# Substitutions in a nanobody designed against a bacterial galectin

Target, a bacterial galectin: MATFKLNHMIFCDHVCETSGKVNMLGIFTTIWARQFPCQHPQFFIAISLSGQPNEHTFRLQFRDTSGNFILPPTPELKFRCPEFGEANVNVRIDGLRIQKPGFVAVEVFVDGEKLGEKDLIANQTS

Starting nanobody, numbered sequentially along the chain: QVQLQESGGGLVQAGGSLRLSCAASGSKSPMDAMGWYRQAPGKQRELVAHSILGKPLEYADSVKGRFTISRDNAKNTVYLQMNSLKPEDTAVYYCNAALKETPYMLDIYWGQGTQVTVSS

Predicted complex (target, then binder):
């Protein structure tokens, strides 16, 4: 199978699609909380992938800095990659619980193979 | 808004049984996927059992014949019946659910996890 490319992964307050275009509102890299553990309300992960056309599978994993899963990996879910261009997969995350400040590595798997990752940062406010 | 509510975890002696439940409230449609994952201290998280609408049920090899996943679509609830429990089944068990809301939007929900402890 040809190797997939992770074009971007963006955390934001809201995602919607209009006529095939992805709108990302409130882009952020850092969750700020007064104290931990905290529960972050709903947010979105906008993901763009390119690779072999047609049907593929996608899942996410969430690891802390010690390598432990902070949430269960997601089920494998289908997506379709176009013959030309990028596939957009938008993920709504509801109720992410974060135990302590630090990094959460958000890892993307396509067809069972790790494609890439990006850190979601959790900081304590002063 | 969809919320997952887990119940049924606890302490049990080896050879005993527990039934985990996870209800998805706030959705009028059945979830496209619901499942159970677990993570023991110092180990990788693993799939325990998985129900995708229209697909055969999946189980980890380590639980086949002992655990049974089932769903009540009217209640949007997934169950995990755990029989013949062993100390190595001790872990935090996580409910996970996914709903394909639109062709381009995937909603993923996680529970907070419930502790299962199997004493020898």
């Amino acid at each position: 199978m040809a190797t997939f490319k992770l074009n971007h992964m963006i955390f934001c307050d809201h995602v919607c699609e209009t006529s095939g275009k992805v709108n990302m509102l409130g882009i952020f890299t850092t969750i700020w909380a007064r104290q931990f553990p905290c529960q972050h309300p709903q947010f979105f992960i906008a993901i763009s992938l390119s690779g072999q056309p047609n049907e593929h599978t996608f899942r996410l994993q969430f690891r802390d800095t010690s390598g432990n899963f902070i949430l269960p990996p997601t089920p494998e879910l289908k997506f379709r990659c176009p013959e030309f261009g990028e596939a957009n997969v938008n993920v709504r995350i509801d109720g992410l619980r974060i135990q302590k400040p630090g990094f959460v590595a958000v890892e993307v798997f396509v067809d069972g193979e790790k494609l890439g990752e990006k850190d979601l940062i959790a900081n304590q406010t002063s | 808004q969809v919320q997952l509510q887990e119940s049924g975890g606890g302490l049990v002696q080896a050879g005993g049984s527990l039934r985990l439940s996870c209800a998805a409230s706030g959705s009028k449609s059945p979830m496209d996927a619901m499942g159970w994952y677990r993570q023991a201290p110092g180990k990788q998280r693993e799939l325990v059992a998985h129900s995708i609408l229209g697909k055969p049920l999946e189980y980890a090899d380590s639980v086949k014949g002992r655990f049974t996943i089932s769903r009540d679509n009217a209640k949007n609830t997934v169950y995990l019946q755990m029989n013949s429990l062993k100390p190595e089944d001790t872990a935090v068990y996580y409910c996970n659910a996914a709903l394909k809301e639109t062709p381009y939007m995937l909603d993923i929900y996680w529970g907070q996890g419930t502790q299962v402890t199997v004493s020898s």

Every structure and every verdict on binding here comes from computation rather than measurement.

## Met105Gln, Leu106Tyr and Tyr109Leu

What do Met105Gln, Leu106Tyr and Tyr109Leu do in the nanobody's CDR3 loop?

Prediction: The variant outperforms the starting design in silico, and all three substitutions carry forward. Like leucine, binder Tyr106 touches target Phe58 and Leu77 and pairs its backbone with target Asn90 and Arg92. It also reaches target Lys78 and hydrogen-bonds to its backbone. Binder Gln105 gives up target Val15, and binder Leu109 lacks tyrosine's steady contact with target Asp94. The new hydrogen bond may outweigh these losses, but no substitution is tested alone.

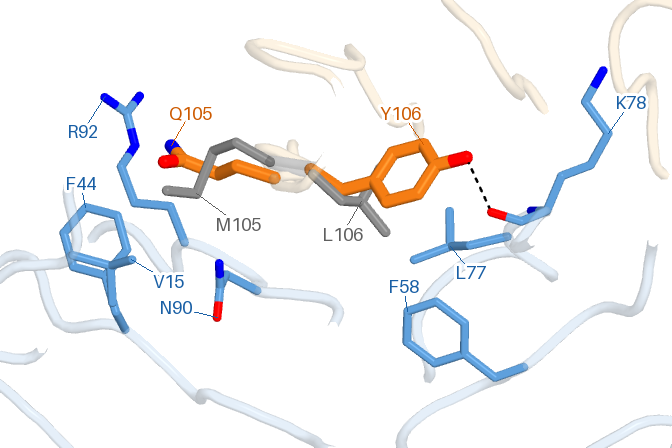
Leu106Tyr and Met105Gln, with old side chains in gray, new ones in orange and target residues, including Phe44, Phe58 and Lys78, in blue. Dashes in these pictures mark polar contacts in a single prediction; a bond that most other predictions lack is treated as absent in the text.

## Lys100Ile and Tyr104Ser

How does the design fare with Lys100Ile and Tyr104Ser, earlier in CDR3?

Prediction: Predicted affinity rises, making this the best design so far. Where tyrosine rests against target Glu17, binder Ser104 hydrogen-bonds to it and touches target Asn88, keeping the backbone bonds to target Asn90. A small hydroxyl side chain plausibly suits this polar patch. Binder Ile100 only grazes target Lys78, replacing a lysine with no lasting contact.

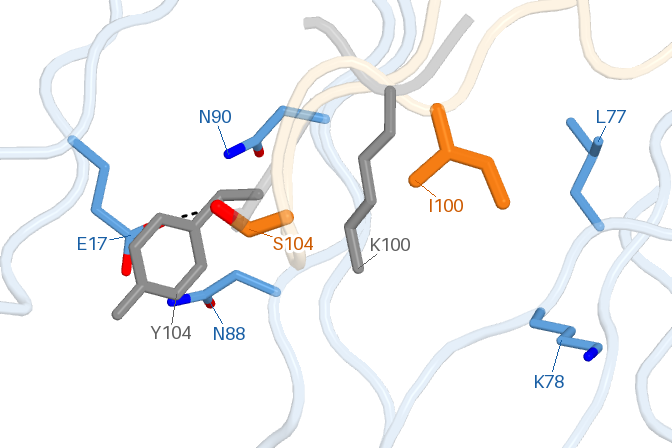
Tyr104Ser and Lys100Ile with target Glu17, Lys78, Asn88 and Asn90.

## Tyr106Met and Asp107Trp

What follows from Tyr106Met and Asp107Trp?

Prediction: The variant comes out far behind the best design so far. Binder Met106 touches target Thr74 and Leu77 but loses target Phe58, Val89, Val91 and the Lys78 hydrogen bond. Binder Trp107 still lies against target Arg92, but a neutral ring cannot replace aspartate's salt bridge. Either loss could matter.

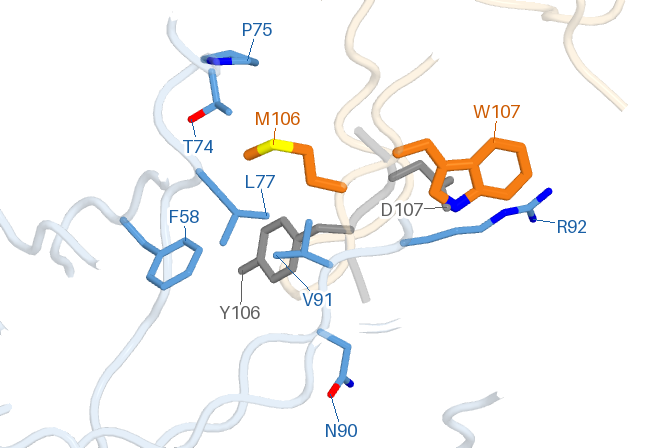
Tyr106Met and Asp107Trp with target Phe58, Thr74, Leu77 and Arg92.

## Ala33Gly, Ser104Met and Leu109Phe

What if Ala33Gly in CDR1 accompanies Ser104Met and Leu109Phe?

Prediction: The calculation strongly disfavors the combination. Without a methyl group, binder Gly33 loses target Pro75. Binder Met104 touches target Glu17 without serine's hydrogen bond. Binder Leu109, which now contacts target Asp94, becomes a phenylalanine that merely brushes target Arg92. The backbone bonds from binder Ile108 and Trp110 to target Asp94 also disappear, suggesting looser strand pairing.

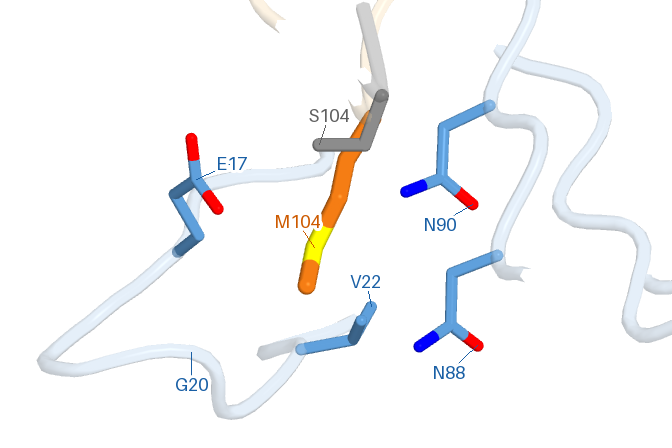
Ser104Met with target Glu17, Asn88 and Asn90.

## Tyr106Trp and Asp107Ser

How do Tyr106Trp and Asp107Ser compare with the best design so far?

Prediction: Predicted affinity falls sharply. Binder Trp106 keeps tyrosine's hydrophobic partners and adds target Phe79, but loses the bond to the target Lys78 backbone. Binder Ser107 offers target Arg92 a hydrogen bond in place of a salt bridge. Binder Glu101 picks up a salt bridge to that arginine, apparently without making up the difference.

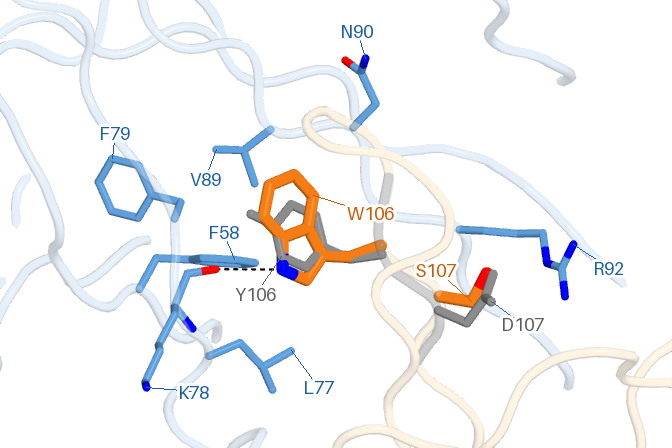
Tyr106Trp and Asp107Ser with target Phe58, Lys78, Phe79 and Arg92.

## Pro103Leu and Ser104Thr

What is the effect of Pro103Leu with Ser104Thr?

Prediction: The pair underperforms in silico. Binder Thr104 preserves serine's hydrogen bonds, and binder Leu103 loses only a faint contact with target Asn88, so local contacts explain little. Farther along, binder Ile108 and Trp110 lose their backbone bonds to target Asp94. Proline's rigidity may help set the loop's shape.

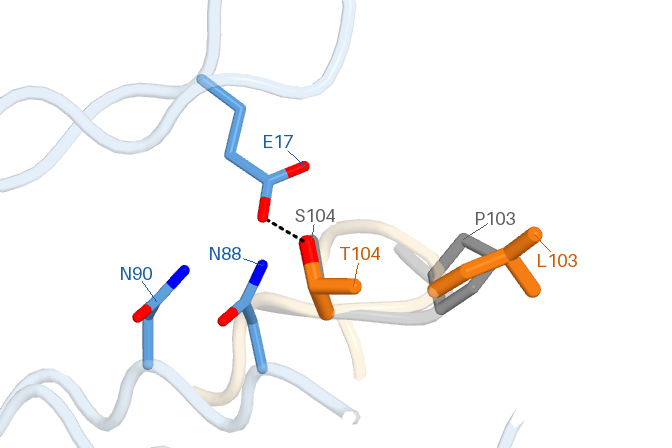
Ser104Thr and Pro103Leu with target Glu17, Asn88 and Asn90.

## Pro103Asn, Ser104Leu and Leu109Val

Where do Pro103Asn, Ser104Leu and Leu109Val leave the design?

Prediction: It comes out behind in the prediction. The nanobody docks differently, with binder Leu104 pairing its backbone with target Arg92 instead of Asn90. Leucine has no hydroxyl to offer target Glu17, and that bond is gone. Binder Asn103 and Val109 find no stable partners.

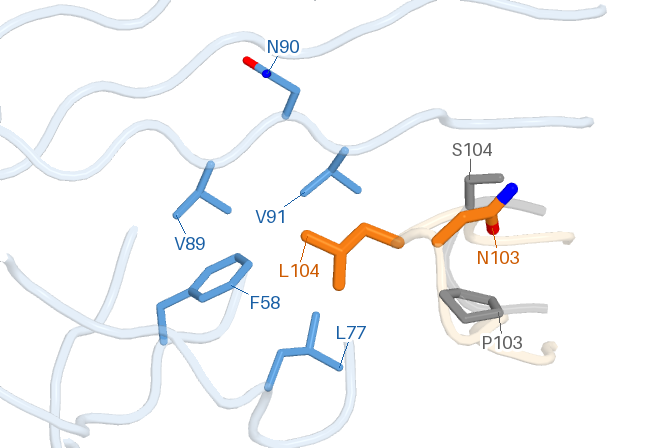
Ser104Leu and Pro103Asn, with the old binder laid onto the new pose, beside target Phe58, Leu77 and Asn90.

## Ile100Leu, Gln105Leu and Leu109Lys

What happens with Ile100Leu, Gln105Leu and Leu109Lys?

Prediction: Predicted affinity stays about level, and the substitutions are not kept. Binder Leu105 settles against target Phe44, Asn90 and Val91, where glutamine makes only light contacts, and binder Lys109 forms a salt bridge with target Asp94. Binder Leu100 has no steady partner. Losses may offset the gains: binder Tyr106 leaves target Val89 and Val91, and binder Ile108 loses its backbone bond to target Asp94.

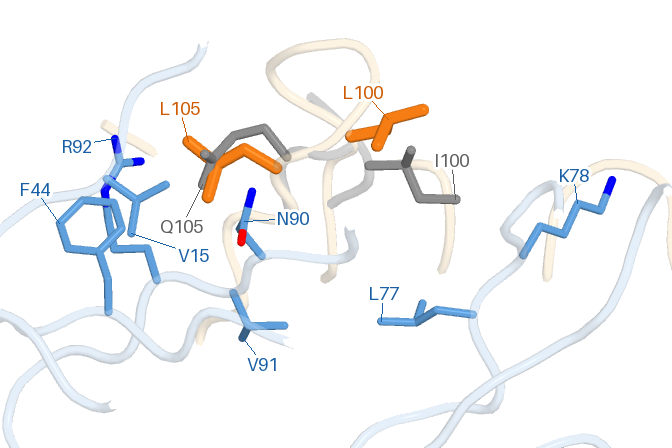
Gln105Leu and Ile100Leu with target Phe44, Lys78, Asn90 and Val91.

## His50Tyr and Ser104Ala

How does His50Tyr in CDR2 fare alongside Ser104Ala?

Prediction: Together they are predicted to weaken binding. Either ring at binder position 50 rests on target Pro75. Binder Ala104 keeps the backbone bonds to target Asn90 but loses the hydrogen bond to target Glu17 and the contact with target Asn88. The missing hydroxyl is a plausible cause, though it is not isolated.

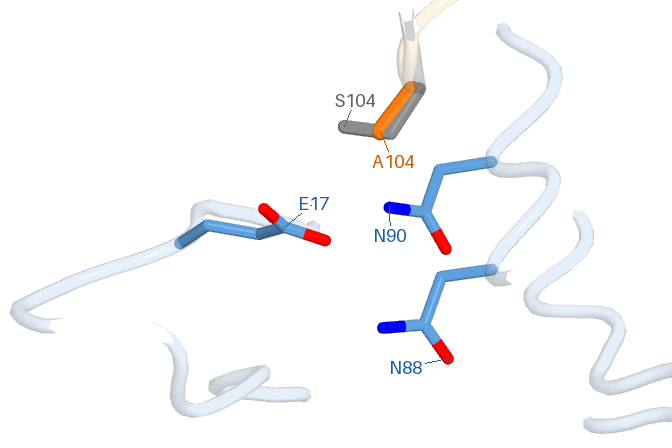
Ser104Ala with target Glu17, Asn88 and Asn90.

## Ser104Leu and Leu109Asn

What comes of combining Ser104Leu and Leu109Asn?

Prediction: This variant underperforms by a wide margin in silico. Leucine cannot reproduce serine's side-chain hydrogen bond to target Glu17, but the nanobody's placement is too uncertain for contacts to explain the result.

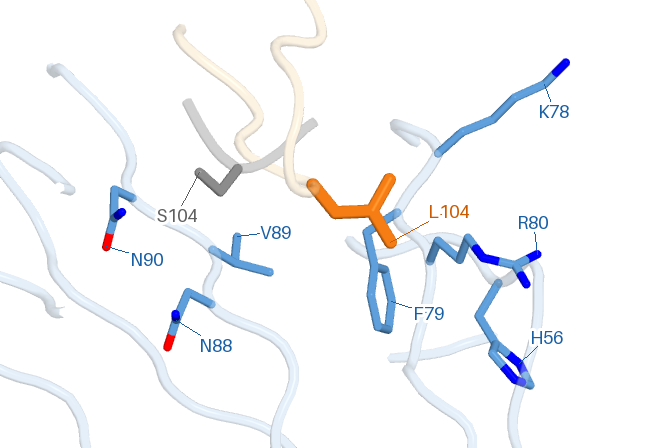
Ser104Leu, with the variant laid onto the earlier design's pose, beside target Asn88, Val89 and Asn90.

## Tyr106Ile and Leu109Gln

How does the calculation treat Tyr106Ile and Leu109Gln?

Prediction: It disfavors them. The shorter binder Ile106 retains target Leu77 and Val89 but loses target Phe58, Val91 and the Lys78 hydrogen bond. Binder Gln109 gains a hydrogen bond to target Asp94, while binder Trp110 loses its backbone bond there. The added polar contact seems too little compensation.

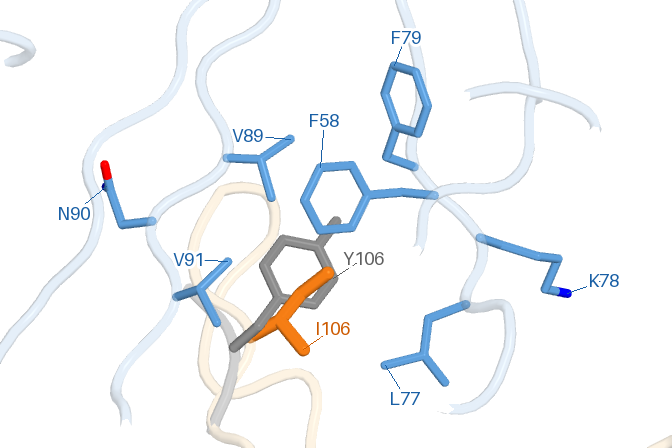
Tyr106Ile with target Phe58, Leu77, Val89 and Val91.

## Asp107Glu and Leu109Tyr

What changes with Asp107Glu and Leu109Tyr?

Prediction: Predicted affinity falls. Binder Glu107 keeps the salt bridge to target Arg92, but binder Tyr109 hardly reaches target Asp94, and binder Ile108 and Trp110 lose their backbone bonds to it. The longer acid or the bulkier ring may disturb the strand pairing.

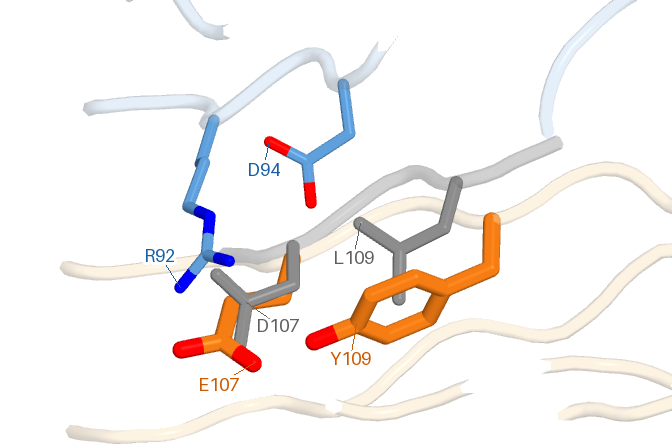
Asp107Glu and Leu109Tyr with target Arg92 and Asp94.

## Asp107Glu and Ile108Tyr

What if Asp107Glu is paired with Ile108Tyr?

Prediction: The variant lands far behind in the prediction. Binder Ile108 nestles against target Thr74, Leu77 and Val91 and pairs its backbone with target Arg92 and Asp94. Tyrosine trades all of this for target Leu71 and Pro72 as the nanobody shifts, perhaps because the ring does not fit. Binder Glu107 keeps its salt bridge but sits near the like charge of target Asp94.

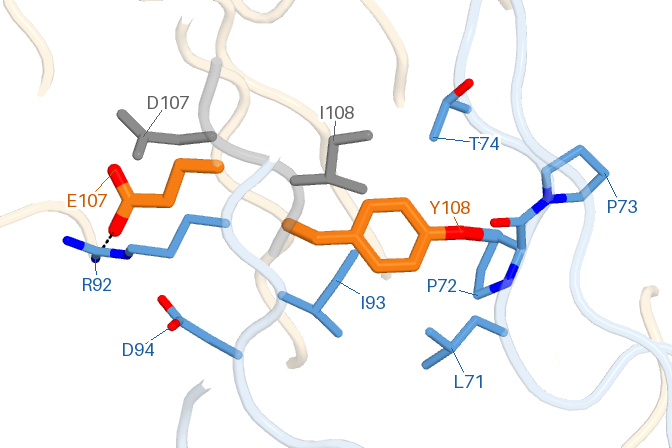
Ile108Tyr and Asp107Glu with target Leu71, Pro72, Arg92 and Asp94.

## Asp107Leu and Leu109Gly

What do Asp107Leu and Leu109Gly do?

Prediction: They are expected to weaken binding. Binder Leu107 touches target Arg92 but has no charge for a salt bridge. Binder Gly109 keeps only a trace of contact with target Asp94, and binder Trp110 loses its backbone bond there, possibly because glycine makes the strand more flexible.

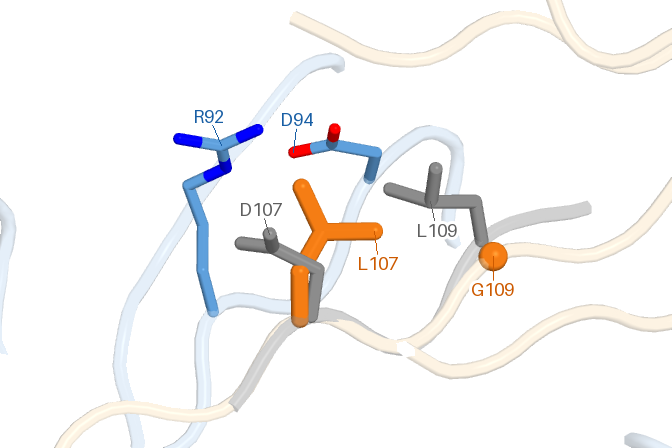
Asp107Leu and Leu109Gly with target Arg92 and Asp94.

## Ile52Val and Tyr106Leu

How does the design respond to Ile52Val in CDR2 with Tyr106Leu?

Prediction: It comes out ahead in the prediction, and both substitutions carry forward. Binder position 52 has no steady target contact before or after. Binder Leu106 keeps the backbone bonds to target Asn90 and Arg92 but none of tyrosine's side-chain contacts, so the substituted sites do not explain the gain.

The nanobody also shifts. Binder Asp32, Tyr37 and Gln39 gain contacts with target Pro75, Leu71 and Gln99, respectively. Binder His50 and Ala98 leave target Pro75 and Leu77, and binder Ser104 loses its bond to target Glu17. The benefit may lie in this new seating.

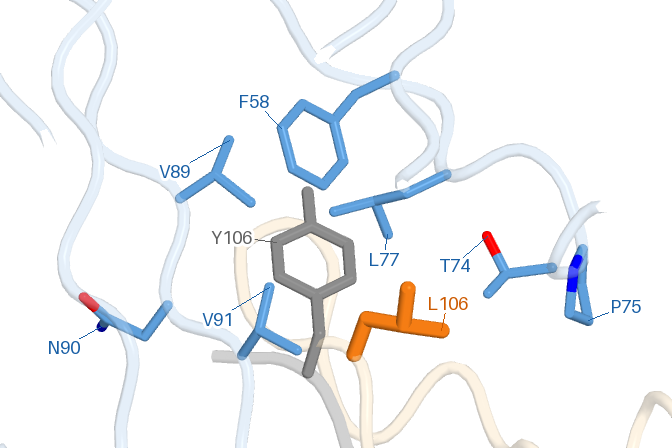
Tyr106Leu with target Phe58, Leu77, Asn90 and Val91.

## Thr102Phe and Leu106Tyr

What results from Thr102Phe and Leu106Tyr?

Prediction: Predicted affinity drops steeply from the best design so far. Binder Tyr106 regains its hydrophobic partners and its bond to target Lys78, while binder Phe102 loses threonine's slight contact with target Leu77. Binder Asp32, His50 and Gln105 lose contact with target Pro75, Pro72 and Asn90, respectively. Richer contacts at one site may come at the expense of the overall fit, though the phenylalanine could also be responsible.

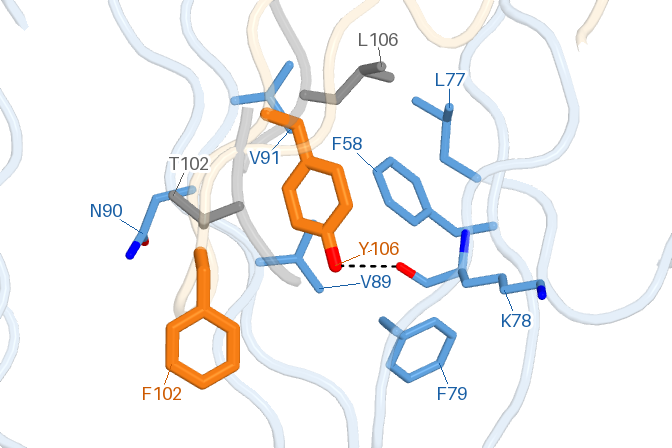
Leu106Tyr and Thr102Phe with target Phe58, Leu77, Lys78 and Val91.

## Ala98Leu and Asp107Gln

How do Ala98Leu and Asp107Gln fare?

Prediction: The pair is heavily disfavored by the calculation. Binder Leu98 touches target Pro75, as alanine does. Binder Gln107 reduces the salt bridge with target Arg92 to a hydrogen bond. Binder Asp32 leaves target Pro75, and the nanobody's framework residues Arg45 and Tyr94 lose hydrogen bonds to target Arg97. Lost charge and added bulk may both contribute.

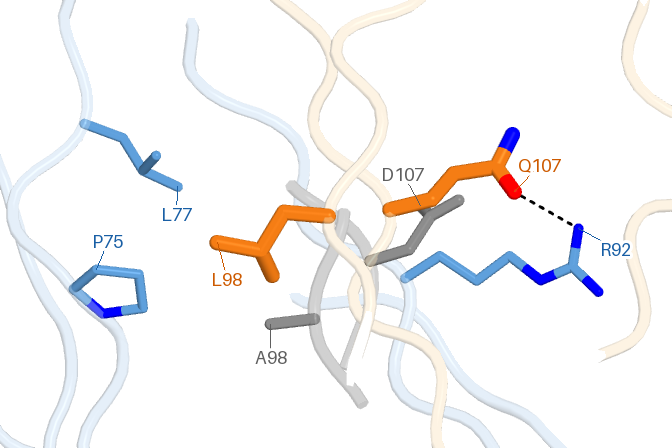
Ala98Leu and Asp107Gln with target Pro75, Leu77 and Arg92.

## Gln105Leu and Leu109Asp

What is the outcome of Gln105Leu with Leu109Asp?

Prediction: Binding is predicted to weaken greatly. Binder Leu105 adds contact with target Phe44, but binder Asp109 puts a negative charge beside target Asp94, where leucine simply rests against it. Repulsion is the likelier cause, since Gln105Leu also appears in the earlier variant that holds level.

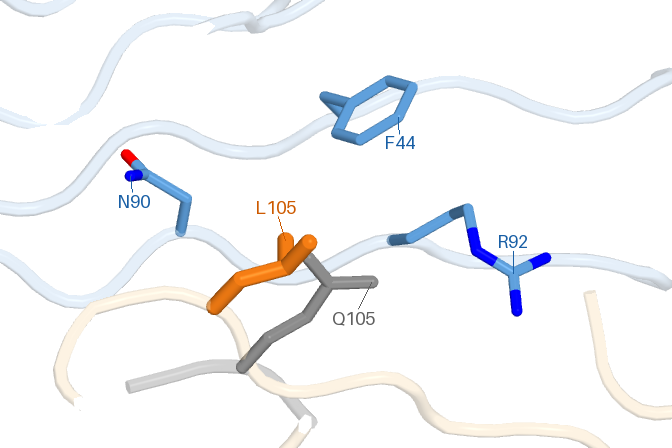
Gln105Leu with target Phe44, Asn90 and Arg92.

## The resulting design

The overall best is the variant made by Ile52Val and Tyr106Leu. It far outperforms the start in silico, and its modelled interface is moderately confident. It carries Ile52Val, Lys100Ile, Tyr104Ser, Met105Gln and Tyr109Leu, with position 106 back at its original leucine.

Final sequence: QVQLQESGGGLVQAGGSLRLSCAASGSKSPMDAMGWYRQAPGKQRELVAHSVLGKPLEYADSVKGRFTISRDNAKNTVYLQMNSLKPEDTAVYYCNAALIETPSQLDILWGQGTQVTVSS

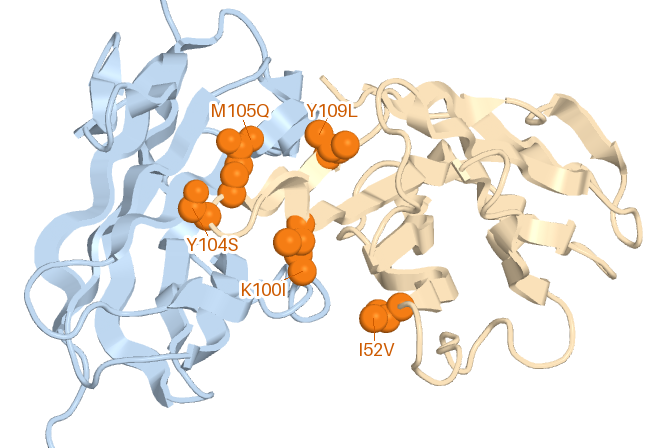
The whole final complex, with the target in pale blue, the binder in pale orange and side chains that differ from the start as orange spheres.

## What does this target want from a binder?

The predictions favor a CDR3 that pairs like an extra strand with target Asn90, Arg92 and Asp94, through the backbone of binder positions 104, 106, 108 and 110. Around it, binder Asp32, Tyr37, His50, Ala98 and Ile100 cover the target loop from Leu71 to Pro75, and the framework hydrogen-bonds to target residues including Arg97 and Gln99.

Because substitutions always come in groups, side-chain preferences are inferences. On the binder, the predictions favor aspartate at 107 facing target Arg92, isoleucine at 108 against target Val91 and Ile93, and a small serine at 104, even though its bond to target Glu17 does not persist. Binder Trp110, never varied, supplies hydrophobic contact with target Leu71 and Leu96. Leucine or tyrosine can serve at binder position 106, depending on the pose and accompanying substitutions. Leucine suits binder position 109, and lysine appears tolerable.

The predictions argue against replacing binder Asp107, Ser104 or Pro103, putting a large ring at 108, or placing an acid beside target Asp94. Extra side-chain contacts seem to count for little when backbone pairing or the wider fit is lost.